An arginine projects from a loop of the target, a DUF4160 domain-containing protein from Flavobacteriales, beside a helix bearing acidic and aromatic side chains. The binder was an antibody Fv directed at this site. All structures and outcomes here come from computer prediction, and real binding may differ.

Target sequence: MRVLGTIPHPRFKIVAYTLENQFYVEIEAGPMKQCHKLHKEQAKNLEGIRQWLDETFLDETYQLFERMYTASQDSVKRHFKD

Starting design: VH: QVQLVQSGAEVKKPGSSVKVSCKASGGTIKNYDISWVRQAPGQGLEWMGWIAVIFGNTNYAQKFQGRVIITADESSNTAYMELNSLKSEDTAVYYCAKLFRVLDSSGRNRFSVGLDIWGQGTMVTVSS VL: DIVLTQTPLSLPVSLGDQASISCRSSQSVLNSNGYLYLHWYLQKPGQSPKLLIYKISNRASGVPDRFSGSGSGTDFTLKISRVEAEDLGVYFCSQDDWGVVYTFGAGTKLELK

Backbone model:
């Protein structure tokens, strides 16, 4: 798996990788990370990946990260305090 | 009903540091993004940096990179801005401000950006 | 880096006048992620700034309907249909990238003739 490039963003760290006929796009904010697989025939290149990372998708992704983190911290509180 | 209450005015010497506090009242600071903005006497507004308190990640204006540290303490419900290596040019009122977020009709968060709640400001004077 | 240029820097008015303040951005609202948002703030003497207009044309809570914002691309305008004494102060336009990185215009002082 090889780094295709990074996509600057003020809230996320975004790195795209290439392997065979797939792109792997990692999106990270704070302690949360997602990885998405995209077919090269759809996105074509880094610019296509950047278009796919639109405002609506990234808004939803940030909210998902907040919910994932809250769920994880609630579990930590249930089991690891006292 | 959220309020941001800042620490009092400070007088500092060149080369020293200042740490300004910003306490949330009527809300939980963990739920907020906090930006720090300063205003030199008779001048405009200058953004210094930001923290997403939930994750603790920050972003600083390039002008202040290496001199500014923005933190938050959930247990005291307080955000902080520390500015190091002070110069006379750093004499200003320092504001903390909270990001305005709007939910759409489905309850999904749409970033509607802008700083809706501001602290009262903290005057920092740097003089010999 | 984004530069916001406000004109005029000073706007003398009589009460009841219409007022118009311009903000020009060095970059369009389509950035690397497709979105820059423009906002307007009013700072009255001795007070903190207050949000007036967000996302070009939306009035913040409690802002009278005599305030309106418009524009697209790089050119944006704040209008006051009938200036009242409480409207005097310094108006700042601002842009941000996802509510993180903010840029402010130099301000326009709305003052009595």
């Amino acid at each position: 798996m090889r780094v295709l490039g990074t996509i600057p963003h003020p809230r996320f760290k975004i790195v795209a990788y290439t392997l065979e006929n797939q792109f792997y796009v990692e999106i990270e904010a704070g302690p949360m990370k997602q990885c998405h697989k995209l077919h090269k025939e759809q996105a074509k290149n880094l610019e296509g990946i950047r278009q796919w990372l639109d405002e609506t998708f990234l808004d939803e992704t940030y909210q998902l990260f907040e919910r994932m983190y809250t769920a994880s911290q609630d579990s930590v509180k249930r089991h690891f305090k006292d | 009903q959220v309020q941001l209450v800042q620490s009092g005015a400070e007088v500092k010497k060149p080369g020293s540091s200042v740490k300004v506090s910003c306490k949330a009242s009527g809300g939980t600071i963990k739920n907020y993004d906090i930006s720090w903005v300063r205003q030199a006497p008779g001048q405009g507004l200058e953004w210094m940096g930001w923290i997403a308190v939930i994750f603790g990640n920050t972003n600083y204006a390039q002008k202040f990179q290496g001199r500014v540290i923005i933190t938050a303490d959930e247990s005291s419900n307080t955000a902080y801005m520390e500015l190091n290596s002070l110069k006379s040019e750093d004499t200003a009122v320092y504001y903390c401000a909270k990001l305005f977020r709007v939910l759409d009709s489905s309850g999904r968060n749409r970033f509607s950006v802008g700083l809706d709640i501001w602290g009262q400001g903290t005057m920092v004077t740097v003089s010999s | 880096d984004i530069v916001l240029t406000q004109t005029p820097l000073s706007l003398p008015v009589s009460l009841g006048d219409q007022a118009s303040i311009s903000c020009r951005s060095s970059q369009s609202v389509l950035n690397s992620n497709g979105y820059l948002y423009l906002h307007w703030y009013l700072q009255k003497p001795g007070q903190s700034p207050k949000l007036l207009i967000y996302k070009i044309s939306n009035r913040a809570s409690g802002v009278p309907d005599r305030f309106s914002g418009s524009g697209s691309g790089t050119d944006f305008t704040l209008k006051i249909s009938r200036v009242e004494a409480e409207d005097l102060g310094v108006y700042f336009c601002s842009q941000d990238d996802w509510g993180v990185v903010y840029t402010f215009g130099a301000g326009t002082k709305l003052e009595l003739k």

Antibody residues carry H: for the heavy chain or L: for the light and are numbered sequentially along each. Target residues, such as that arginine, Arg11, have no prefix.

## Round 1: H:55, H:111, L:98

The edits were H: phenylalanine 55 to leucine, H: phenylalanine 111 to leucine and L: tryptophan 98 to alanine. H:Phe55 lay between the Ala29–Pro31 stretch and the helix around Tyr62 and Tyr69. H:Phe111 touched Arg11 and Tyr62, while L:Trp98 reached from His9, Pro10 and Arg11 to the helix.

Together they were predicted to boost binding, and this became the working design. H:Leu55 kept Pro31 and the helix, H:Leu111 added a backbone hydrogen bond to Asp59, and L:Ala98 retained tryptophan's backbone bond to Arg11. Smaller side chains may have let the loops settle better, though no single edit can take the credit.

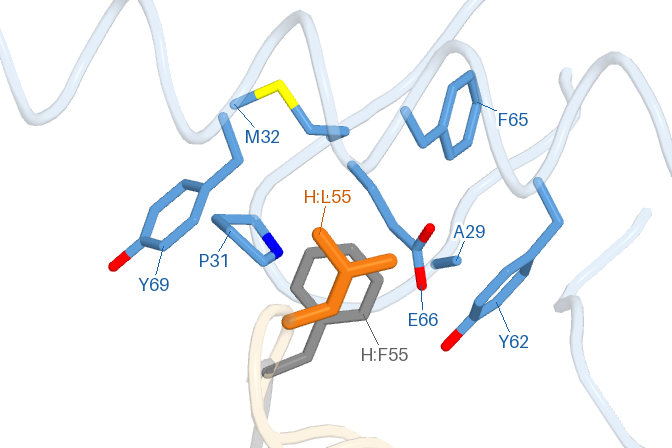
H: phenylalanine 55 to leucine near Pro31, Tyr62 and Tyr69, with the old side chain gray, the new one orange and target residues blue. These views use one predicted model apiece and draw its polar contacts as dashes; some don't hold up in repeat predictions, and the text doesn't count them.

## Round 2: H:59, L:32, L:37

This round combined H: asparagine 59 to tyrosine, L: serine 32 to asparagine and L: tyrosine 37 to lysine. H:Asn59 hydrogen-bonded to the Pro10 backbone, L:Ser32 grazed that loop, and L:Tyr37 hydrogen-bonded to Glu55.

The prediction was essentially level, so the working design stood. H:Tyr59 leaned on Pro10, L:Asn32 made no lasting contact, and L:Lys37 formed a salt bridge with Glu55. The new interactions perhaps only replaced the old.

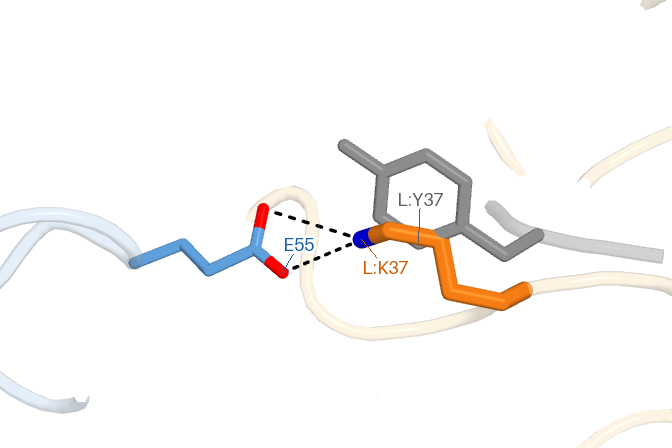
L: tyrosine 37 to lysine beside Glu55.

## Round 3: H:99

The lone edit, H: leucine 99 to phenylalanine, changed a residue that just brushed Arg11.

It was predicted to diminish binding severely and was dropped. The antibody could not be placed reliably, leaving no contacts to interpret. A rigid ring at the base of CDR-H3 may have disturbed that loop.

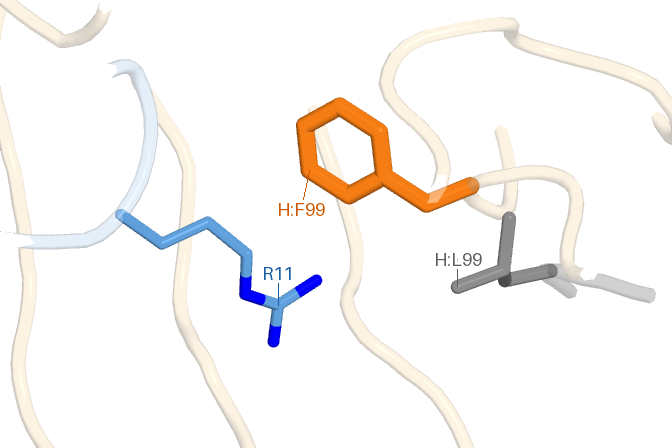
H: leucine 99 to phenylalanine near Arg11.

## Round 4: H:108

H: arginine 108 to histidine altered the salt-bridge partner of Glu60.

Expected binding hardly moved, and arginine stayed. Histidine rested against Thr56 without the bridge, suggesting that this charge pair was dispensable.

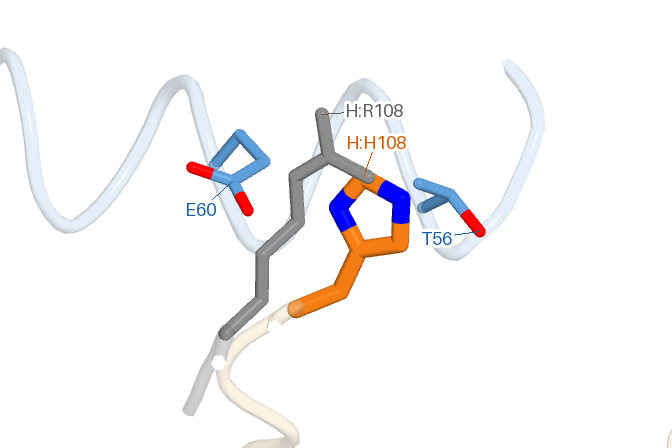
H: arginine 108 to histidine with Thr56 and Glu60.

## Round 5: H:99, L:32, L:99

H: leucine 99 to valine came with L: serine 32 to threonine and L: glycine 99 to serine. All the original residues only skimmed the loop from Pro8 to Arg11.

The variant came out behind in the prediction and was set aside. Valine and threonine made no steady contact, serine still grazed Arg11, and the salt bridge between H:Asp33 and Arg11 disappeared. Residues at the margin may help position those that engage the target.

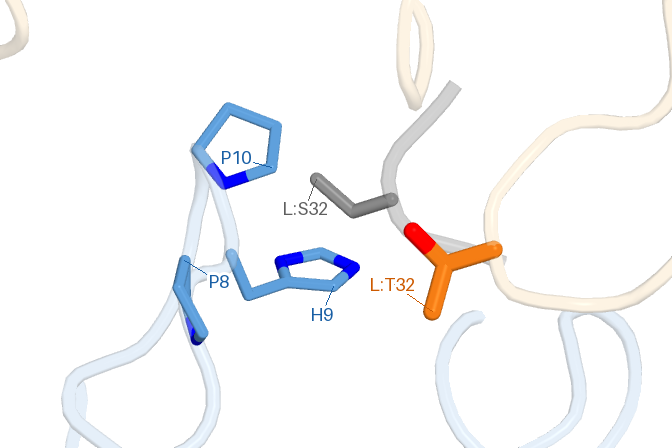
L: serine 32 to threonine near Pro8, His9 and Pro10.

## Round 6: H:33, H:101, H:112

The edits were H: aspartate 33 to glutamate, H: arginine 101 to aspartate and H: serine 112 to aspartate. H:Asp33 paired with Arg11 and H:Arg101 with Glu66, while H:Ser112 lightly met Glu55.

A far weaker binder was expected, and the edits were discarded. No dependable binding position emerged. Repulsion between the added acids and the acidic helix is a plausible cause.

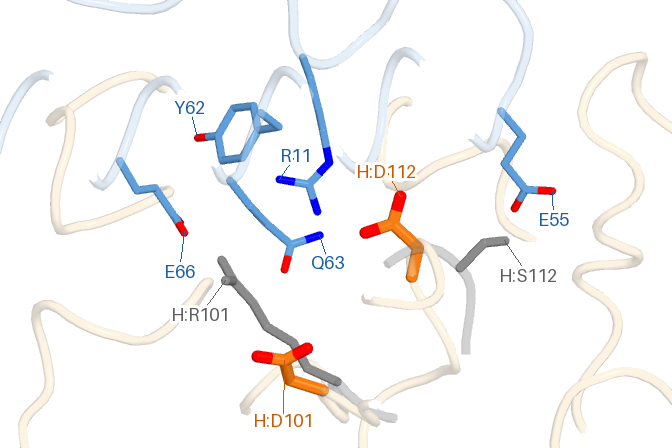
H: arginine 101 to aspartate and H: serine 112 to aspartate, overlaid on the earlier design's pose near Glu55 and Glu66.

## Round 7: H:111

H: leucine 111 to aspartate changed the residue nestled among Arg11, Asp59 and Tyr62.

The modelled interface deteriorated sharply, so leucine remained. The model found no convincing arrangement for the complex. Although aspartate might pair with Arg11, it would probably give up nonpolar contact and put a negative charge beside Asp59.

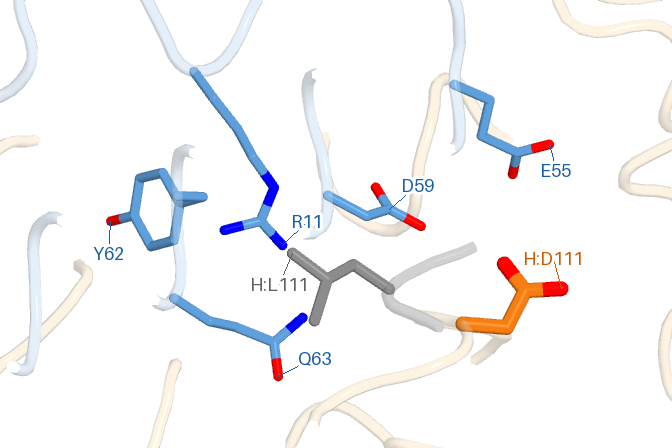
H: leucine 111 to aspartate, overlaid on the earlier design's pose among Arg11, Asp59 and Tyr62.

## Round 8: H:55, L:37, L:100

Here H: leucine 55 to tryptophan joined L: tyrosine 37 to aspartate and L: valine 100 to glutamine. H:Leu55 sat between Pro31 and the helix, L:Tyr37 bonded to Glu55, and L:Val100 touched Pro10 and Arg11.

The combination was predicted to impair binding greatly and was rejected. Tryptophan additionally reached Ala29 and Gly30, and glutamine kept valine's partners. L:Asp37, however, put like charge next to Glu55, a likely penalty alongside possible crowding by tryptophan.

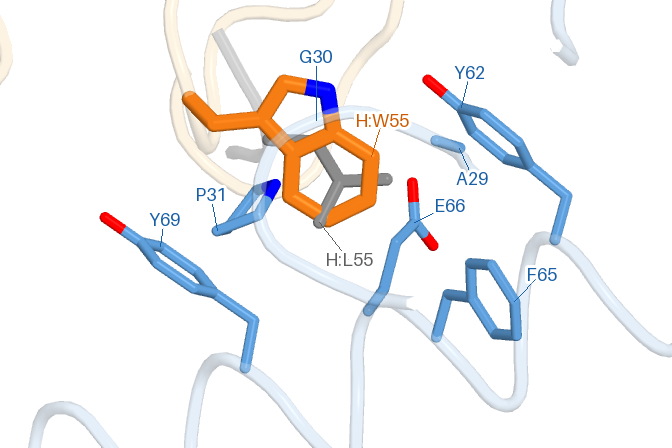
H: leucine 55 to tryptophan among Ala29, Pro31, Tyr62 and Tyr69.

## Round 9: H:55, L:35, L:99

This variant carried H: leucine 55 to proline, L: tyrosine 35 to leucine and L: glycine 99 to serine. The old residues contacted, respectively, Pro31 and the helix, Glu55, and, faintly, Arg11.

It fell far behind in the prediction and was not kept. Its placement on the target was too uncertain to analyse. Proline restricts the backbone and glycine frees it, so either swap could have reshaped a loop.

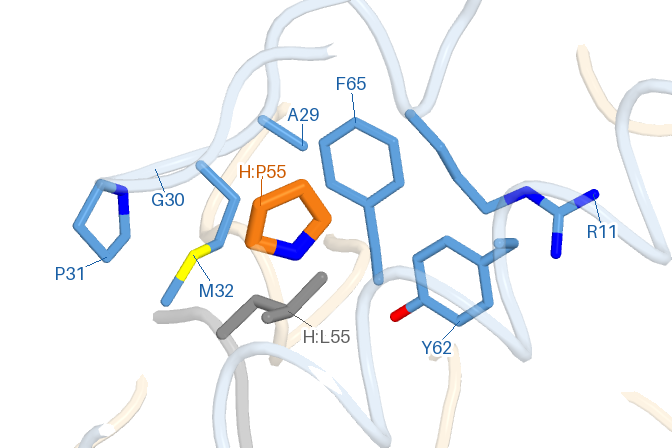
H: leucine 55 to proline near Pro31, Tyr62 and Phe65.

## Round 10: H:55, H:111, L:97

H: leucine 55 to proline returned, now with H: leucine 111 to tyrosine and L: aspartate 97 to asparagine. H:Leu55 spanned Pro31 and the helix, H:Leu111 met Arg11, Asp59 and Tyr62, and L:Asp97 touched Pro10.

Predicted binding was greatly diminished, and the working design held. Proline retained the helix but lost Pro31, asparagine stayed on Pro10, and tyrosine had no stable target contact. Losing the interactions at H:111 probably contributed.

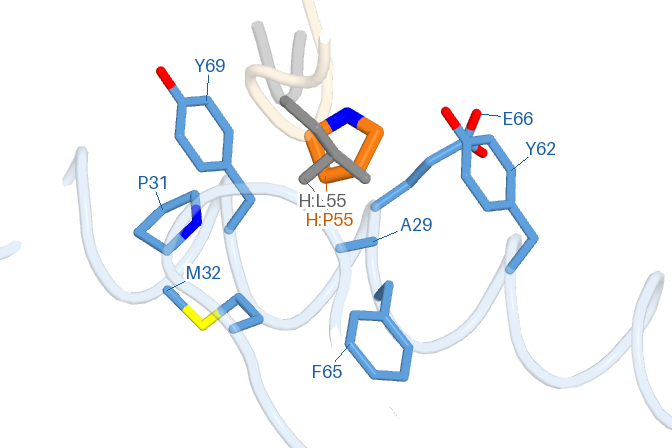
H: leucine 55 to proline with Pro31, Tyr62, Glu66 and Tyr69.

## Round 11: H:111

H: leucine 111 to alanine trimmed the side chain lying against Arg11, Asp59 and Tyr62.

The result was expected to be a weaker binder and was left behind. Alanine only brushed Glu55 and Asp59, and neighbouring H:Arg110 let go of Thr56. Being nonpolar was apparently insufficient without the reach to fill this space.

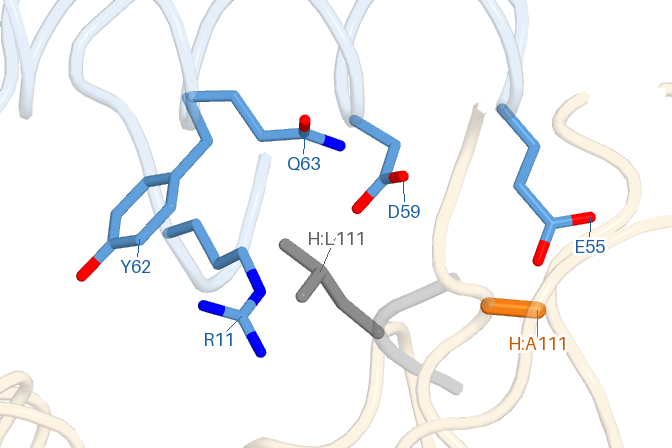
H: leucine 111 to alanine near Arg11, Asp59 and Tyr62.

## Round 12: L:98

L: alanine 98 to serine added a hydroxyl to a residue that touched Pro10 and Arg11 and bonded to the latter through the backbone.

This was predicted to impair binding, so alanine stayed. The backbone bond survived, but the close packing vanished, as did the bridge from H:Arg101 to Glu66. A polar group may sit poorly against the proline ring.

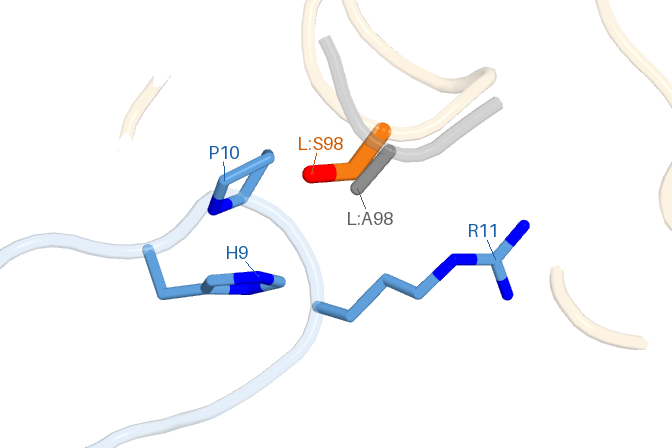
L: alanine 98 to serine beside His9, Pro10 and Arg11.

## Round 13: H:55, H:109, L:99

The edits were H: leucine 55 to phenylalanine, H: asparagine 109 to glutamine and L: glycine 99 to alanine. H:Leu55 lay against Pro31 and the helix, H:Asn109 bonded to Gln63 through backbone and side chain, and L:Gly99 skimmed Arg11.

The modelled interface deteriorated markedly, and none was adopted. Phenylalanine regained Ala29 and Gly30, glutamine kept the backbone bond but lost the other, and alanine grazed Pro8. These modest shifts do not explain so large a decline.

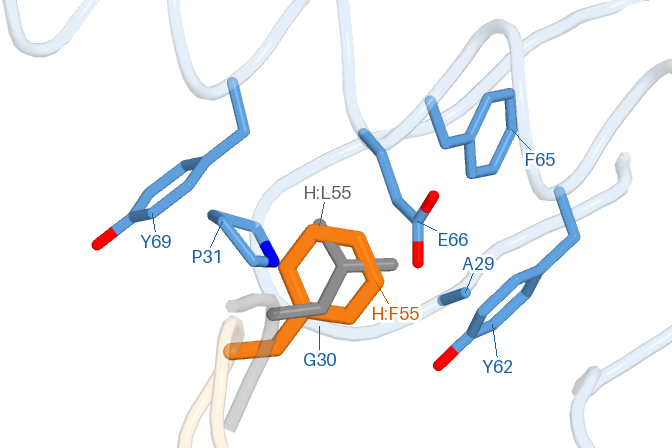
H: leucine 55 to phenylalanine among Ala29, Gly30, Tyr62 and Tyr69.

## Round 14: H:54

H: isoleucine 54 to lysine placed a positive charge where the old side chain rested on Glu66.

Lysine came out behind in the prediction and was dropped. It touched Glu66 and Tyr69 without forming a salt bridge, while H:Arg101 lost its own bridge to Glu66. The added charge may have disrupted the existing pair.

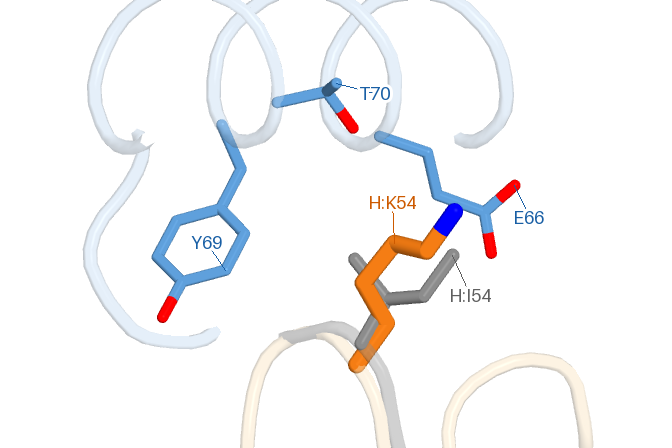
H: isoleucine 54 to lysine near Glu66, Tyr69 and Thr70.

## Round 15: H:33, H:109, L:98

H: aspartate 33 to serine accompanied H: asparagine 109 to histidine and L: alanine 98 to glutamine. H:Asp33 paired with Arg11, H:Asn109 bonded to Gln63, and L:Ala98 met Pro10 and Arg11.

Weaker binding was expected, leaving the working design unchanged. Serine scarcely reached Arg11, histidine touched Gln63 without hydrogen bonds, and glutamine shifted toward His9 while keeping its backbone bond. The lost salt bridge and hydrogen bonds may share the blame.

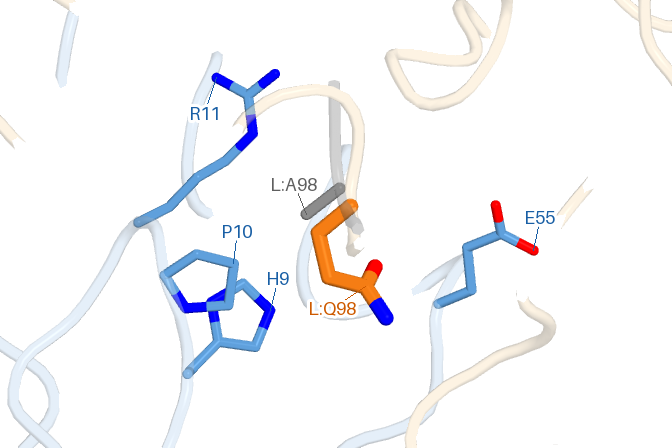
L: alanine 98 to glutamine beside His9, Pro10 and Arg11.

## Round 16: H:57, H:109, L:101

This round made H: asparagine 57 to isoleucine, H: asparagine 109 to isoleucine and L: valine 101 to isoleucine. H:Asn57 hydrogen-bonded to Tyr62 and the Arg11 backbone, H:Asn109 bonded to Gln63, and L:Val101 brushed Pro10.

The modelled interface improved, giving a new working design. H:Ile57 settled against Ala29 and Gly30, H:Ile109 kept the backbone bond to Gln63, and L:Ile101 pressed on Pro10. L:Lys55 also gained a salt bridge with Glu55. Added nonpolar contact probably outweighed the lost hydrogen bonds, though the edits were not separated.

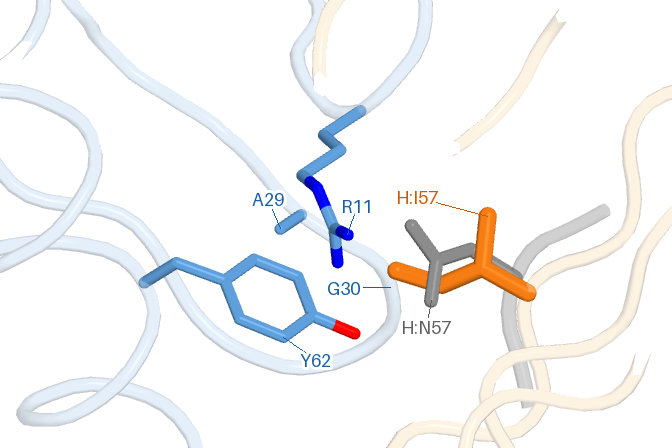
H: asparagine 57 to isoleucine with Arg11, Ala29, Gly30 and Tyr62.

## Round 17: H:54

H: isoleucine 54 to leucine moved the branch point of the side chain resting on Glu66.

The edit was predicted to improve binding and was kept. Leucine reached Tyr69 as well as Glu66. Lysine had done so too, so the benefit presumably came from making that contact with an uncharged, well-fitting side chain.

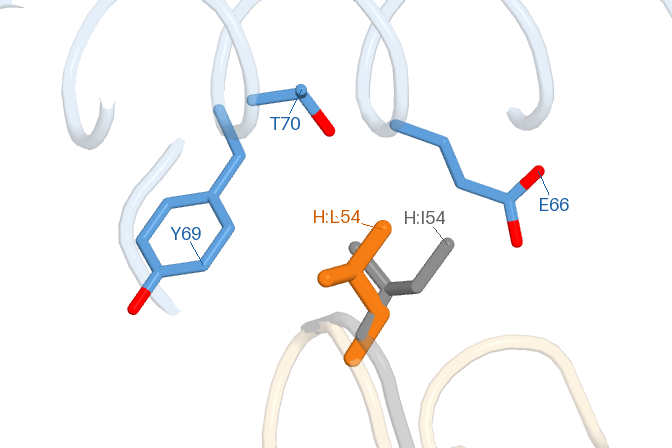
H: isoleucine 54 to leucine near Glu66, Tyr69 and Thr70.

## The resulting design

The best design combined the edits of rounds 1, 16 and 17. It came out far ahead of the start in the prediction, with a confidently modelled interface.

Final design: VH: QVQLVQSGAEVKKPGSSVKVSCKASGGTIKNYDISWVRQAPGQGLEWMGWIAVLLGITNYAQKFQGRVIITADESSNTAYMELNSLKSEDTAVYYCAKLFRVLDSSGRIRLSVGLDIWGQGTMVTVSS VL: DIVLTQTPLSLPVSLGDQASISCRSSQSVLNSNGYLYLHWYLQKPGQSPKLLIYKISNRASGVPDRFSGSGSGTDFTLKISRVEAEDLGVYFCSQDDAGVIYTFGAGTKLELK

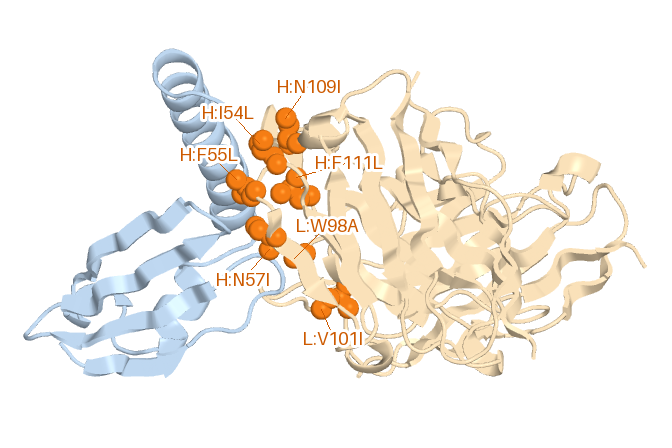
The whole final complex, with the target pale blue, the binder pale orange and side chains that differ from the start as orange spheres.

## What the target wants

The predictions favor medium-sized aliphatic side chains along the helix and its neighbouring loops. Single edits support leucine at H:111, among Arg11, Asp59 and Tyr62, leucine at H:54 against Glu66 and Tyr69, and alanine over serine at L:98 beside Pro10. Leucine at H:55 and isoleucine at H:57, H:109 and L:101 were favored as parts of combinations.

Around these, the preferred model paired H:Asp33 with Arg11, H:Arg101 with Glu66, H:Arg110 with Asp59, and L:Tyr37 and L:Lys55 with Glu55, while L:98, H:109 and H:111 made backbone hydrogen bonds.

The predictions argue against acids facing the acidic helix, lysine at H:54, phenylalanine at H:99 and shrinking H:111 to alanine. Rings at H:55 and replacements for L:Gly99 also warrant caution, though both fared poorly only alongside other edits.